# Side-chain replacements in a minibinder against a NifU C-terminal domain protein

The target is the NIF system FeS cluster assembly NifU C-terminal domain-containing protein from Campylobacterota.

Target sequence: MPFSDEDIYEAVKHHLPVVEEYIKSHGGGMNLLGVKDGNVFIQLIGTCHGCSMSLMTTKMVVERRLKELIHPNLNVINVETGQEGEIPQDLYRG

Starting minibinder sequence: SVEELIKEAEELVKKIYRLDPKVGEEAGRAFNDYMENQGDKSDPMRYFVHMLKRVVAKLEAALQ

The two are predicted to dock like this:
Amino acid sequence: MPFSDEDIYEAVKHHLPVVEEYIKSHGGGMNLLGVKDGNVFIQLIGTCHGCSMSLMTTKMVVERRLKELIHPNLNVINVETGQEGEIPQDLYRG
Amino acid sequence: SVEELIKEAEELVKKIYRLDPKVGEEAGRAFNDYMENQGDKSDPMRYFVHMLKRVVAKLEAALQ
Repeated sequence: MPFSDEDIYEAVKHHLPVVEEYIKSHGGGMNLLGVKDGNVFIQLIGTCHGCSMSLMTTKMVVERRLKELIHPNLNVINVETGQEGEIPQDLYRG
Repeated sequence: SVEELIKEAEELVKKIYRLDPKVGEEAGRAFNDYMENQGDKSDPMRYFVHMLKRVVAKLEAALQ
């Protein structure tokens, strides 16, 4: 990974409107929680709106887009509601 | 203008390679993947060039 966690975070934040496009078209949303060791922690919000898109499918779409925009070796981790205490406390978050 | 940004990104990758060949290889992979997926869009390419400049700055700082 040539990019630092700080650089990845700022890149995700910059590209967020494009990444969210697919999610918002299906009635959902996402929060960017932070980055640690090339892992992008997000929280997906809402449910499939009039479609069969699952949380796993949504996460895979987000991950593919970010790999294409930033670097193929980054990973996306979805943090489910109530699991916020299980993520690294030293995430880069701006 | 996109052609100029692409040329700038190529030169930055070459410079990264000279500073640290392992990081340069990773940056080159990122650039090649980017060109396959986003290659004719100036706004995303401008941001990618910005990211490469930050890599160069960090590598140069580590040498001082």

All structures and binding outcomes described here are computed predictions, and none has been checked by experiment.

## The contact face of helices 2 and 3

The first mutant carries Y34F, in binder helix 2, and is predicted to bind better than the starting design. The tyrosine only grazes target E68 and L69. Phenylalanine keeps these light contacts and also brushes target I70, while binder A30 comes to rest against target P2. The replacement removes just a hydroxyl, which suggests that a polar tip on this long side chain is poorly accommodated. This mutant becomes the current lead.

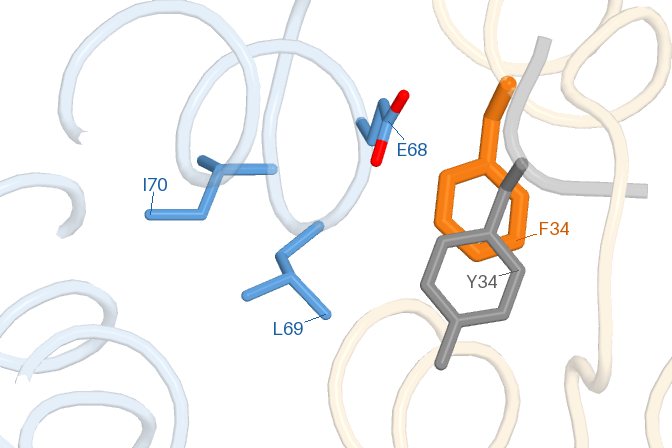
Y34F beside target E68, L69 and I70, with the old side chain in gray, the new one in orange and target residues in blue. Only one of the repeated predictions is pictured each time, with dashes for its possible hydrogen bonds; the text follows the consensus of the predictions, so the two can differ.

M51R, in helix 3, is predicted to weaken binding greatly. Methionine lies against target F3, D7 and A11, whereas the arginine mutant cannot be placed on the target with confidence. Although arginine could in principle pair with target D7, the likelier effect is to force a charge between the nonpolar F3 and A11. The current lead keeps M51.

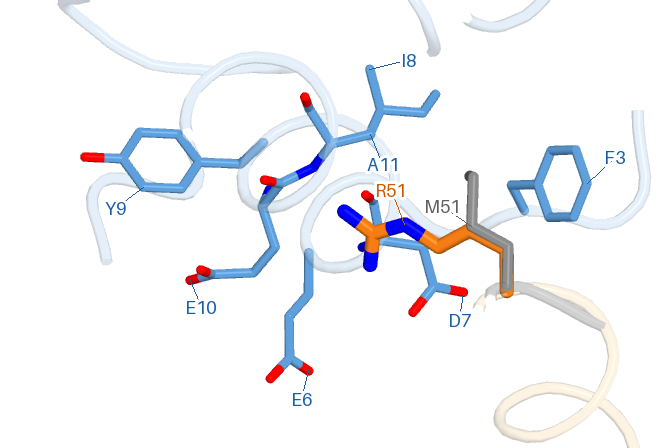
M51R laid onto the earlier design's pose, near target F3, D7 and A11.

With A30R, in helix 2, the modelled interaction gets much weaker. The alanine sits against target P2 and F3, and no reliable complex emerges once it is replaced. A methyl group lets a helix approach its partner closely, so a long, charged side chain probably finds too little room here. Alanine stays.

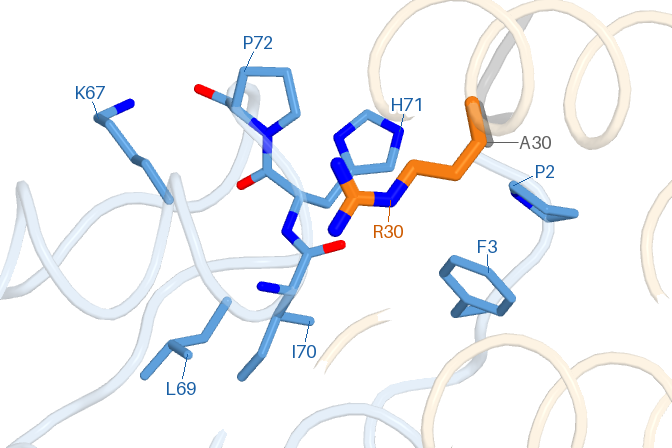
A30R superimposed on the earlier design's pose, with target P2, F3, I70 and H71.

The next mutant combines V23M in helix 2 with Y47I in helix 3 and is strongly disfavored by the calculation. In the current lead, V23 just reaches target P2, while Y47 lies along target A11 and H14 and hydrogen-bonds to the backbone of target E10. The mutant has no dependable binding mode. Isoleucine offers neither the ring nor the hydroxyl of tyrosine, a plausible cause, but its effect cannot be separated from that of the methionine. Neither replacement is kept.

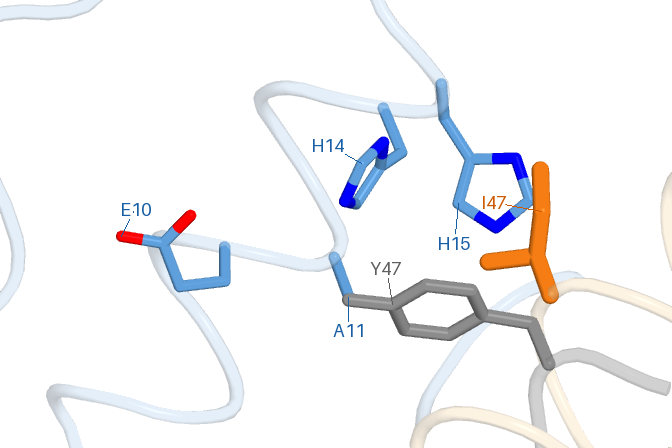
Y47I beside target E10, A11, H14 and H15.

The F48I mutant, altered in helix 3, is predicted to bind far worse. The original phenylalanine rests against target F3, and with isoleucine the binder's placement becomes uncertain. Both residues are hydrophobic, which points to shape: isoleucine branches at its β-carbon, crowding the helix backbone, and reaches less far than the ring. The current lead is unchanged.

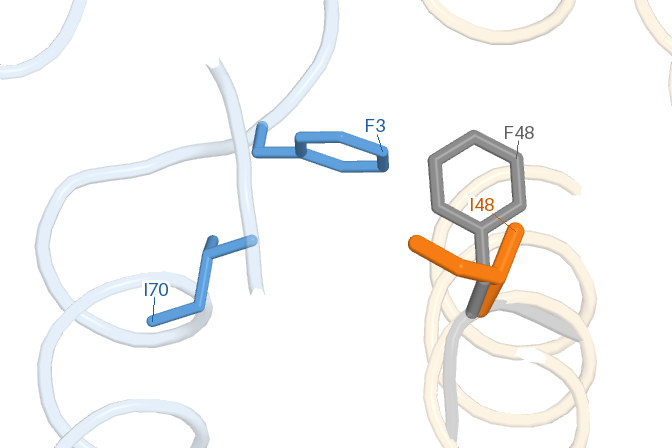
F48I laid onto the earlier design's pose, with target F3 and I70.

A27G, in helix 2, makes the modelled interaction much weaker. The alanine methyl group meets target P2, and the glycine mutant yields no trustworthy pose. Glycine both removes that group and makes a helical backbone more flexible, and either effect could underlie the loss. A27 is retained.

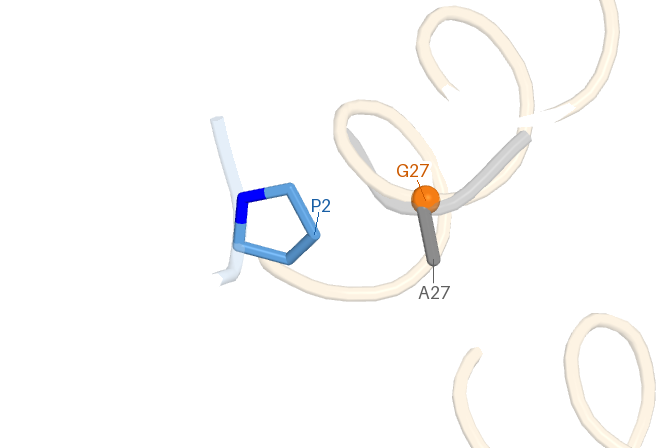
A27G overlaid on the earlier design's pose, next to target P2.

F48V is predicted to weaken binding sharply and is not carried forward. The ring that meets target F3 is again removed, and the calculation settles on no convincing complex. Valine is β-branched like isoleucine and smaller still, supporting the inference that hydrophobicity alone does not satisfy this position.

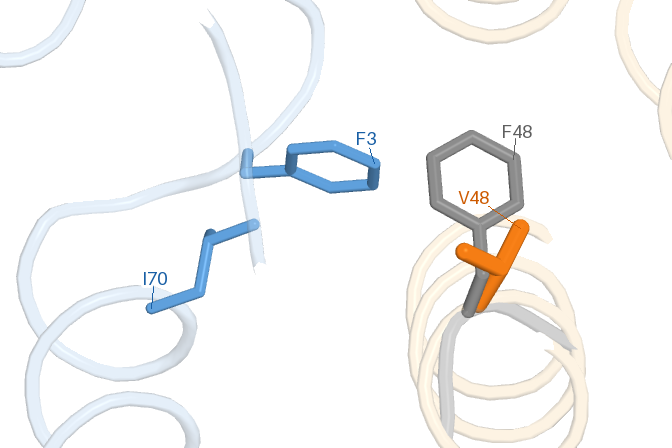
F48V laid onto the earlier design's pose, with target F3 and I70.

A mutant pairing R29Q in helix 2 with F48L is predicted to bind better. R29 has no consistent contact with the target, whereas glutamine skims the target loop at H71, P72 and N73. Leucine touches target F3 more lightly than phenylalanine does. Elsewhere, binder V23 closes on target P2, and binder E26 gains hydrogen bonds to the backbone of target M1 and, through its own backbone, to target H71. In exchange, binder A30 leaves target P2, Y47 loses its hydrogen bond to target E10, and R54 loses a salt bridge with target E6.

The binder appears to sit somewhat differently, and neither replacement can be credited alone. Leucine, which branches farther from the backbone than isoleucine or valine, is at least tolerated in this pairing. Both replacements enter the current lead.

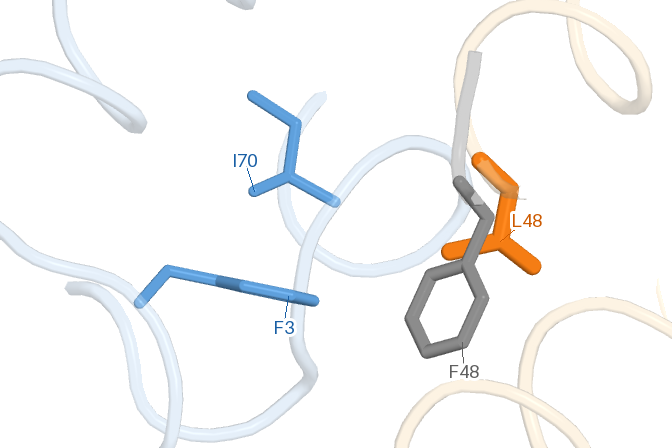
F48L beside target F3 and I70.

In this new background, L48V is heavily disfavored by the calculation. Leucine makes only a glancing contact with target F3, yet the valine mutant cannot be positioned reliably. So light a contact hardly explains the size of the loss, and residue 48 may also shape the packing of the binder's own helices. Leucine remains.

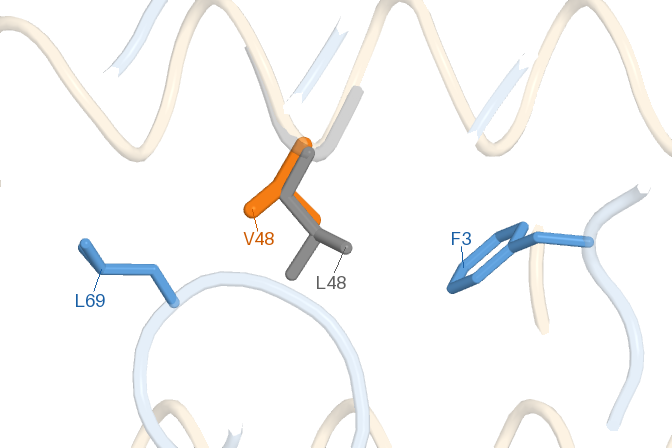
L48V superimposed on the earlier design's pose, with target F3 and L69.

## The charged residues around the hydrophobic patch

D33V, in helix 2, is predicted to strengthen binding. Aspartate lies against target P72, and valine keeps that contact while adding one with target E68. The gain plausibly comes from removing a negative charge near the glutamate and offering a nonpolar surface to the proline ring. D33V joins Y34F, R29Q and F48L in the current lead.

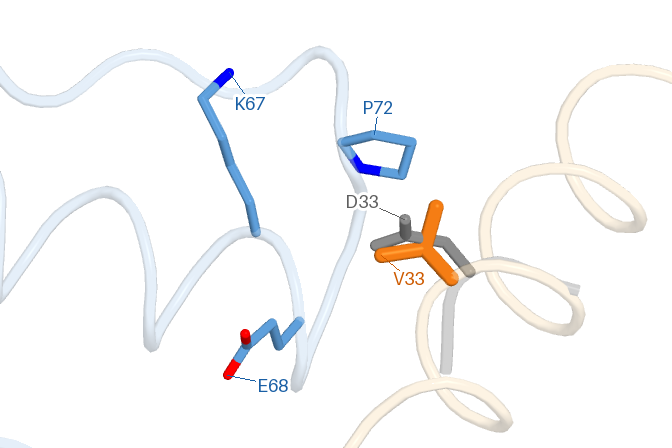
D33V beside target K67, E68 and P72.

The E26W mutant, altered in helix 2, is predicted to bind much worse. Glutamate lies against target M1 and P2 and hydrogen-bonds to the M1 backbone. Tryptophan preserves that packing and the bond from its own backbone to target H71, and it spreads onto target H71 and N73. However, the hydrogen bond to M1 disappears, and binder A30 loses contact with target F3. The added surface apparently cannot make up for a specific polar interaction and a close fit, so E26 stays.

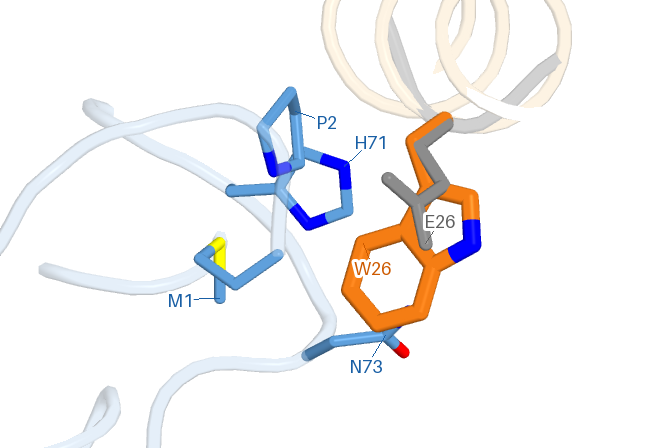
E26W with target M1, P2, H71 and N73.

K58R, in helix 3, leaves predicted binding about the same. Both side chains form a salt bridge with target D7, but arginine trades the hydrogen bond to target S4 for one to the backbone of target P2. Binder Q38 takes over from binder P44 against target L69, and binder R54 regains its salt bridge with target E6. These exchanges seem to cancel, and the current lead keeps lysine.

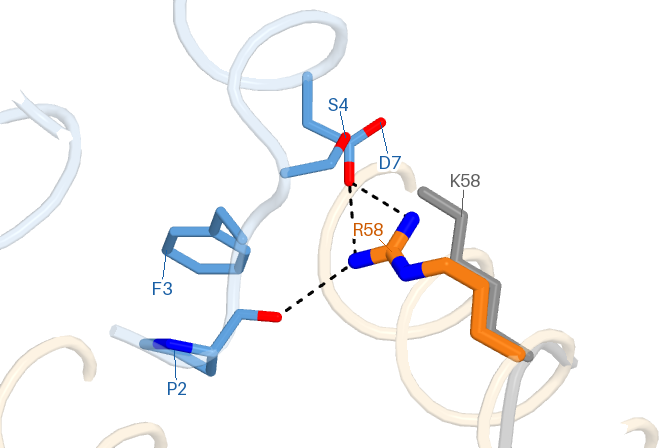
K58R with target P2, F3, S4 and D7.

When E26W and K58R are combined, the modelled interaction gets far weaker. Arginine again bonds to target P2 and D7, and binder R54 pairs with target E6, while tryptophan covers target M1 and P2 without the hydrogen bond to M1. Since K58R alone is neutral and E26W alone is strongly disfavored, tryptophan is the probable cause. The pair is dropped.

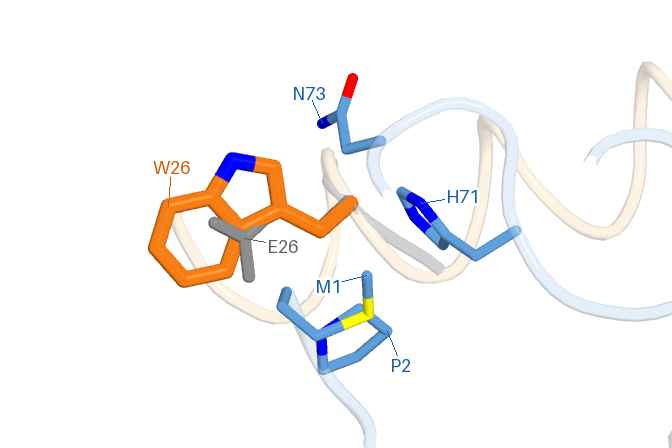
E26W in the double mutant, with target M1, P2, H71 and N73.

## The hydrophobic contacts and their flanks

Q29E in helix 2 together with V55M in helix 3 is predicted to weaken binding substantially. Glutamate brushes target H71, P72 and N73 as glutamine does, and methionine meets target P2 and F3 as valine does. The losses lie elsewhere: binder V23, A30 and R54 no longer fit closely against target P2, F3 and D7, respectively. The longer methionine may wedge the surfaces apart, although the new charge at position 29 could also contribute. Neither is adopted.

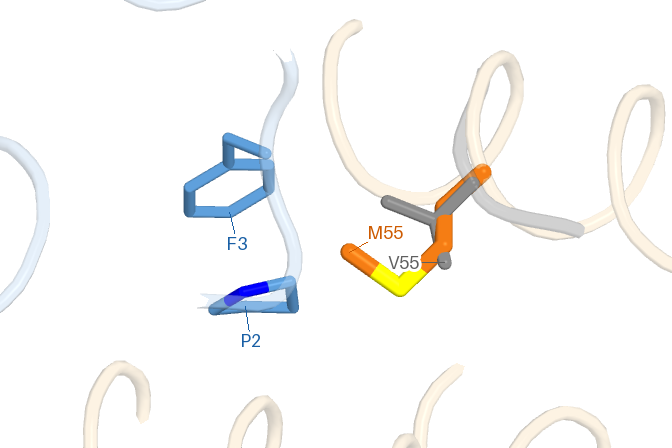
V55M beside target P2 and F3.

The mutant carrying E26H and Y47T is strongly disfavored by the calculation. In the current lead, E26 hydrogen-bonds to target M1 and H71, and Y47 spans target A11, H14 and H15. No credible arrangement is found for the mutant. Histidine lacks the carboxylate, and threonine is probably too short to cover the target helix, but the loss cannot be divided between them. Both original residues stay.

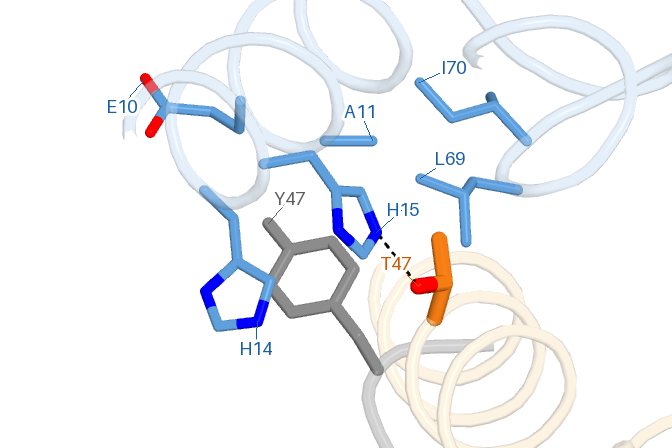
Y47T with target E10, A11, H14, H15, L69 and I70.

With V33E and V55I, the binder is predicted to bind far worse. Isoleucine preserves the contacts with target P2 and F3, but glutamate only skirts target K67, E68 and P72, where valine sits firmly against E68 and P72. Repulsion from target E68 would agree with the earlier benefit of D33V, though extra bulk at position 55 cannot be excluded as a cause. The current lead keeps both valines.

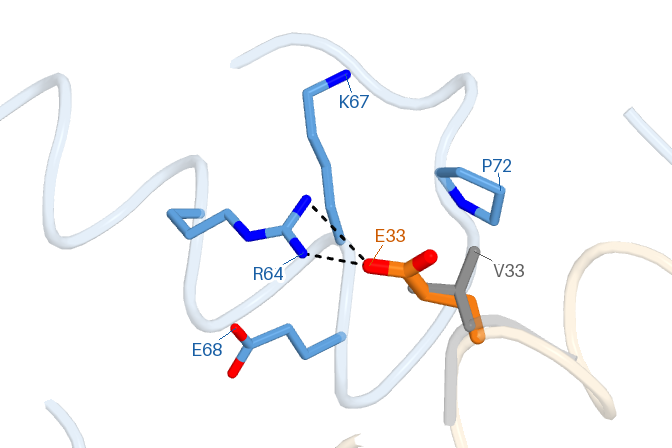
V33E with target R64, K67, E68 and P72.

V55Y makes the modelled interaction much weaker and is set aside. Valine nestles against target P2 and F3, whereas the tyrosine mutant has no well-defined position on the target. This single replacement shows that the prediction is sensitive to residue 55 itself, most likely because the space is too small for an aromatic ring.

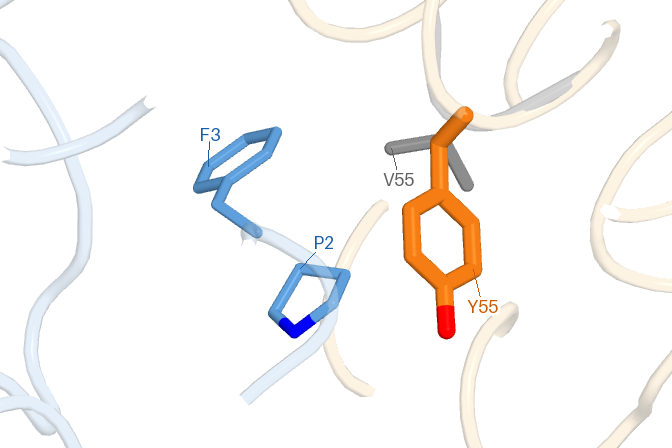
V55Y laid onto the earlier design's pose, with target P2 and F3.

V23I combined with V55M is predicted to weaken binding greatly. Both residues keep their target partners, P2 for position 23 and P2 and F3 for position 55. However, binder A30, F34 and R54 lose their packing against target F3, L69 and D7, respectively. The losses at A30 and R54 occur in both mutants containing V55M, which casts suspicion on methionine, although it is never tested alone. The current lead stands.

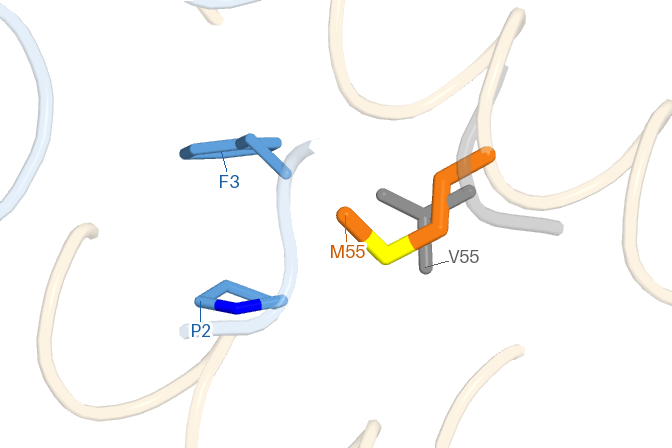
V55M, from the mutant that also carries V23I, with target P2 and F3.

The F34S mutant is predicted to bind about as well as the current lead. Phenylalanine now rests against target L69, whereas serine only grazes target E68, and binder Q29 settles onto target P72. The ring thus seems dispensable in this background, perhaps because the glutamine contact compensates. The earlier gain from Y34F may therefore owe more to removing an awkwardly placed tyrosine hydroxyl than to any need for phenylalanine. F34 is retained.

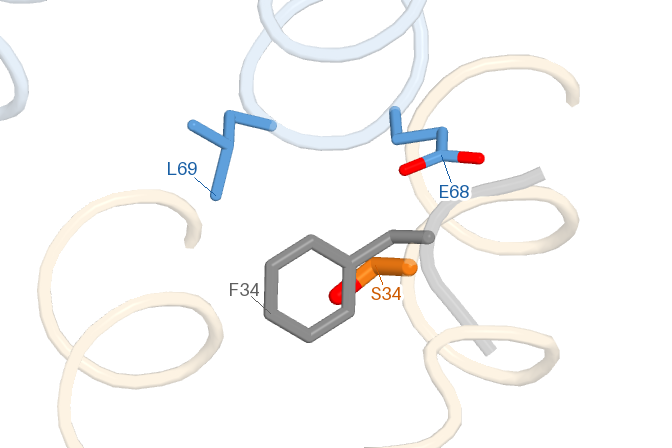
F34S beside target E68 and L69.

## The interface as a whole

The best design overall carries R29Q, D33V, Y34F and F48L. It is predicted to bind far better than the starting design, and its interface is modelled with confidence.

Final sequence: SVEELIKEAEELVKKIYRLDPKVGEEAGQAFNVFMENQGDKSDPMRYLVHMLKRVVAKLEAALQ

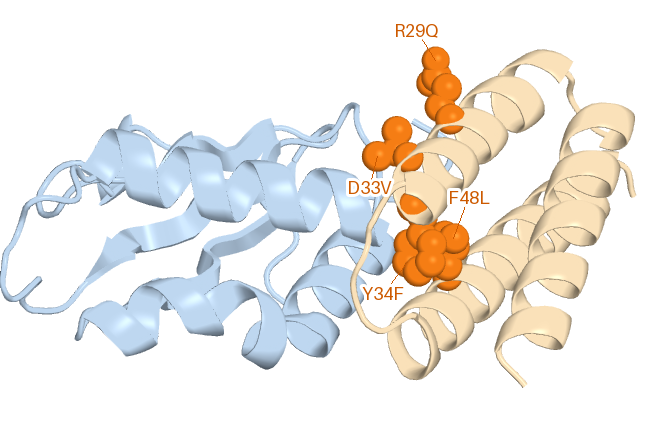
The whole final complex, with the target in pale blue, the binder in pale orange and the side chains that differ from the start as orange spheres.

The predictions favor a closely fitted nonpolar surface around target P2 and F3. On the binder, this means alanine at 27 and 30, methionine at 51 and a compact valine at 55, supported by V23 and L52. Position 48 accepts phenylalanine or, alongside Q29, leucine. Valine is favored at 33, facing target E68 and P72. Binder Y47 covers target A11, H14 and H15, although it is replaced only in double mutants.

Around this patch, the favored designs keep specific polar contacts. Binder E26 hydrogen-bonds to the backbone of target M1, binder D43 bonds to target H14, and binder R54 and K58 pair with target D7. Of these, D43 and R54 are never varied. Position 58 takes lysine or arginine about equally well, as position 34 does phenylalanine or serine.

The predictions disfavor arginine at 30 or 51, glycine at 27, β-branched residues at 48, tryptophan at 26 and tyrosine at 55. More tentatively, they argue against any enlargement at 55 and against acidic residues at 33. Overall, they favor side chains that fit the available space and preserve the contacts of their neighbors.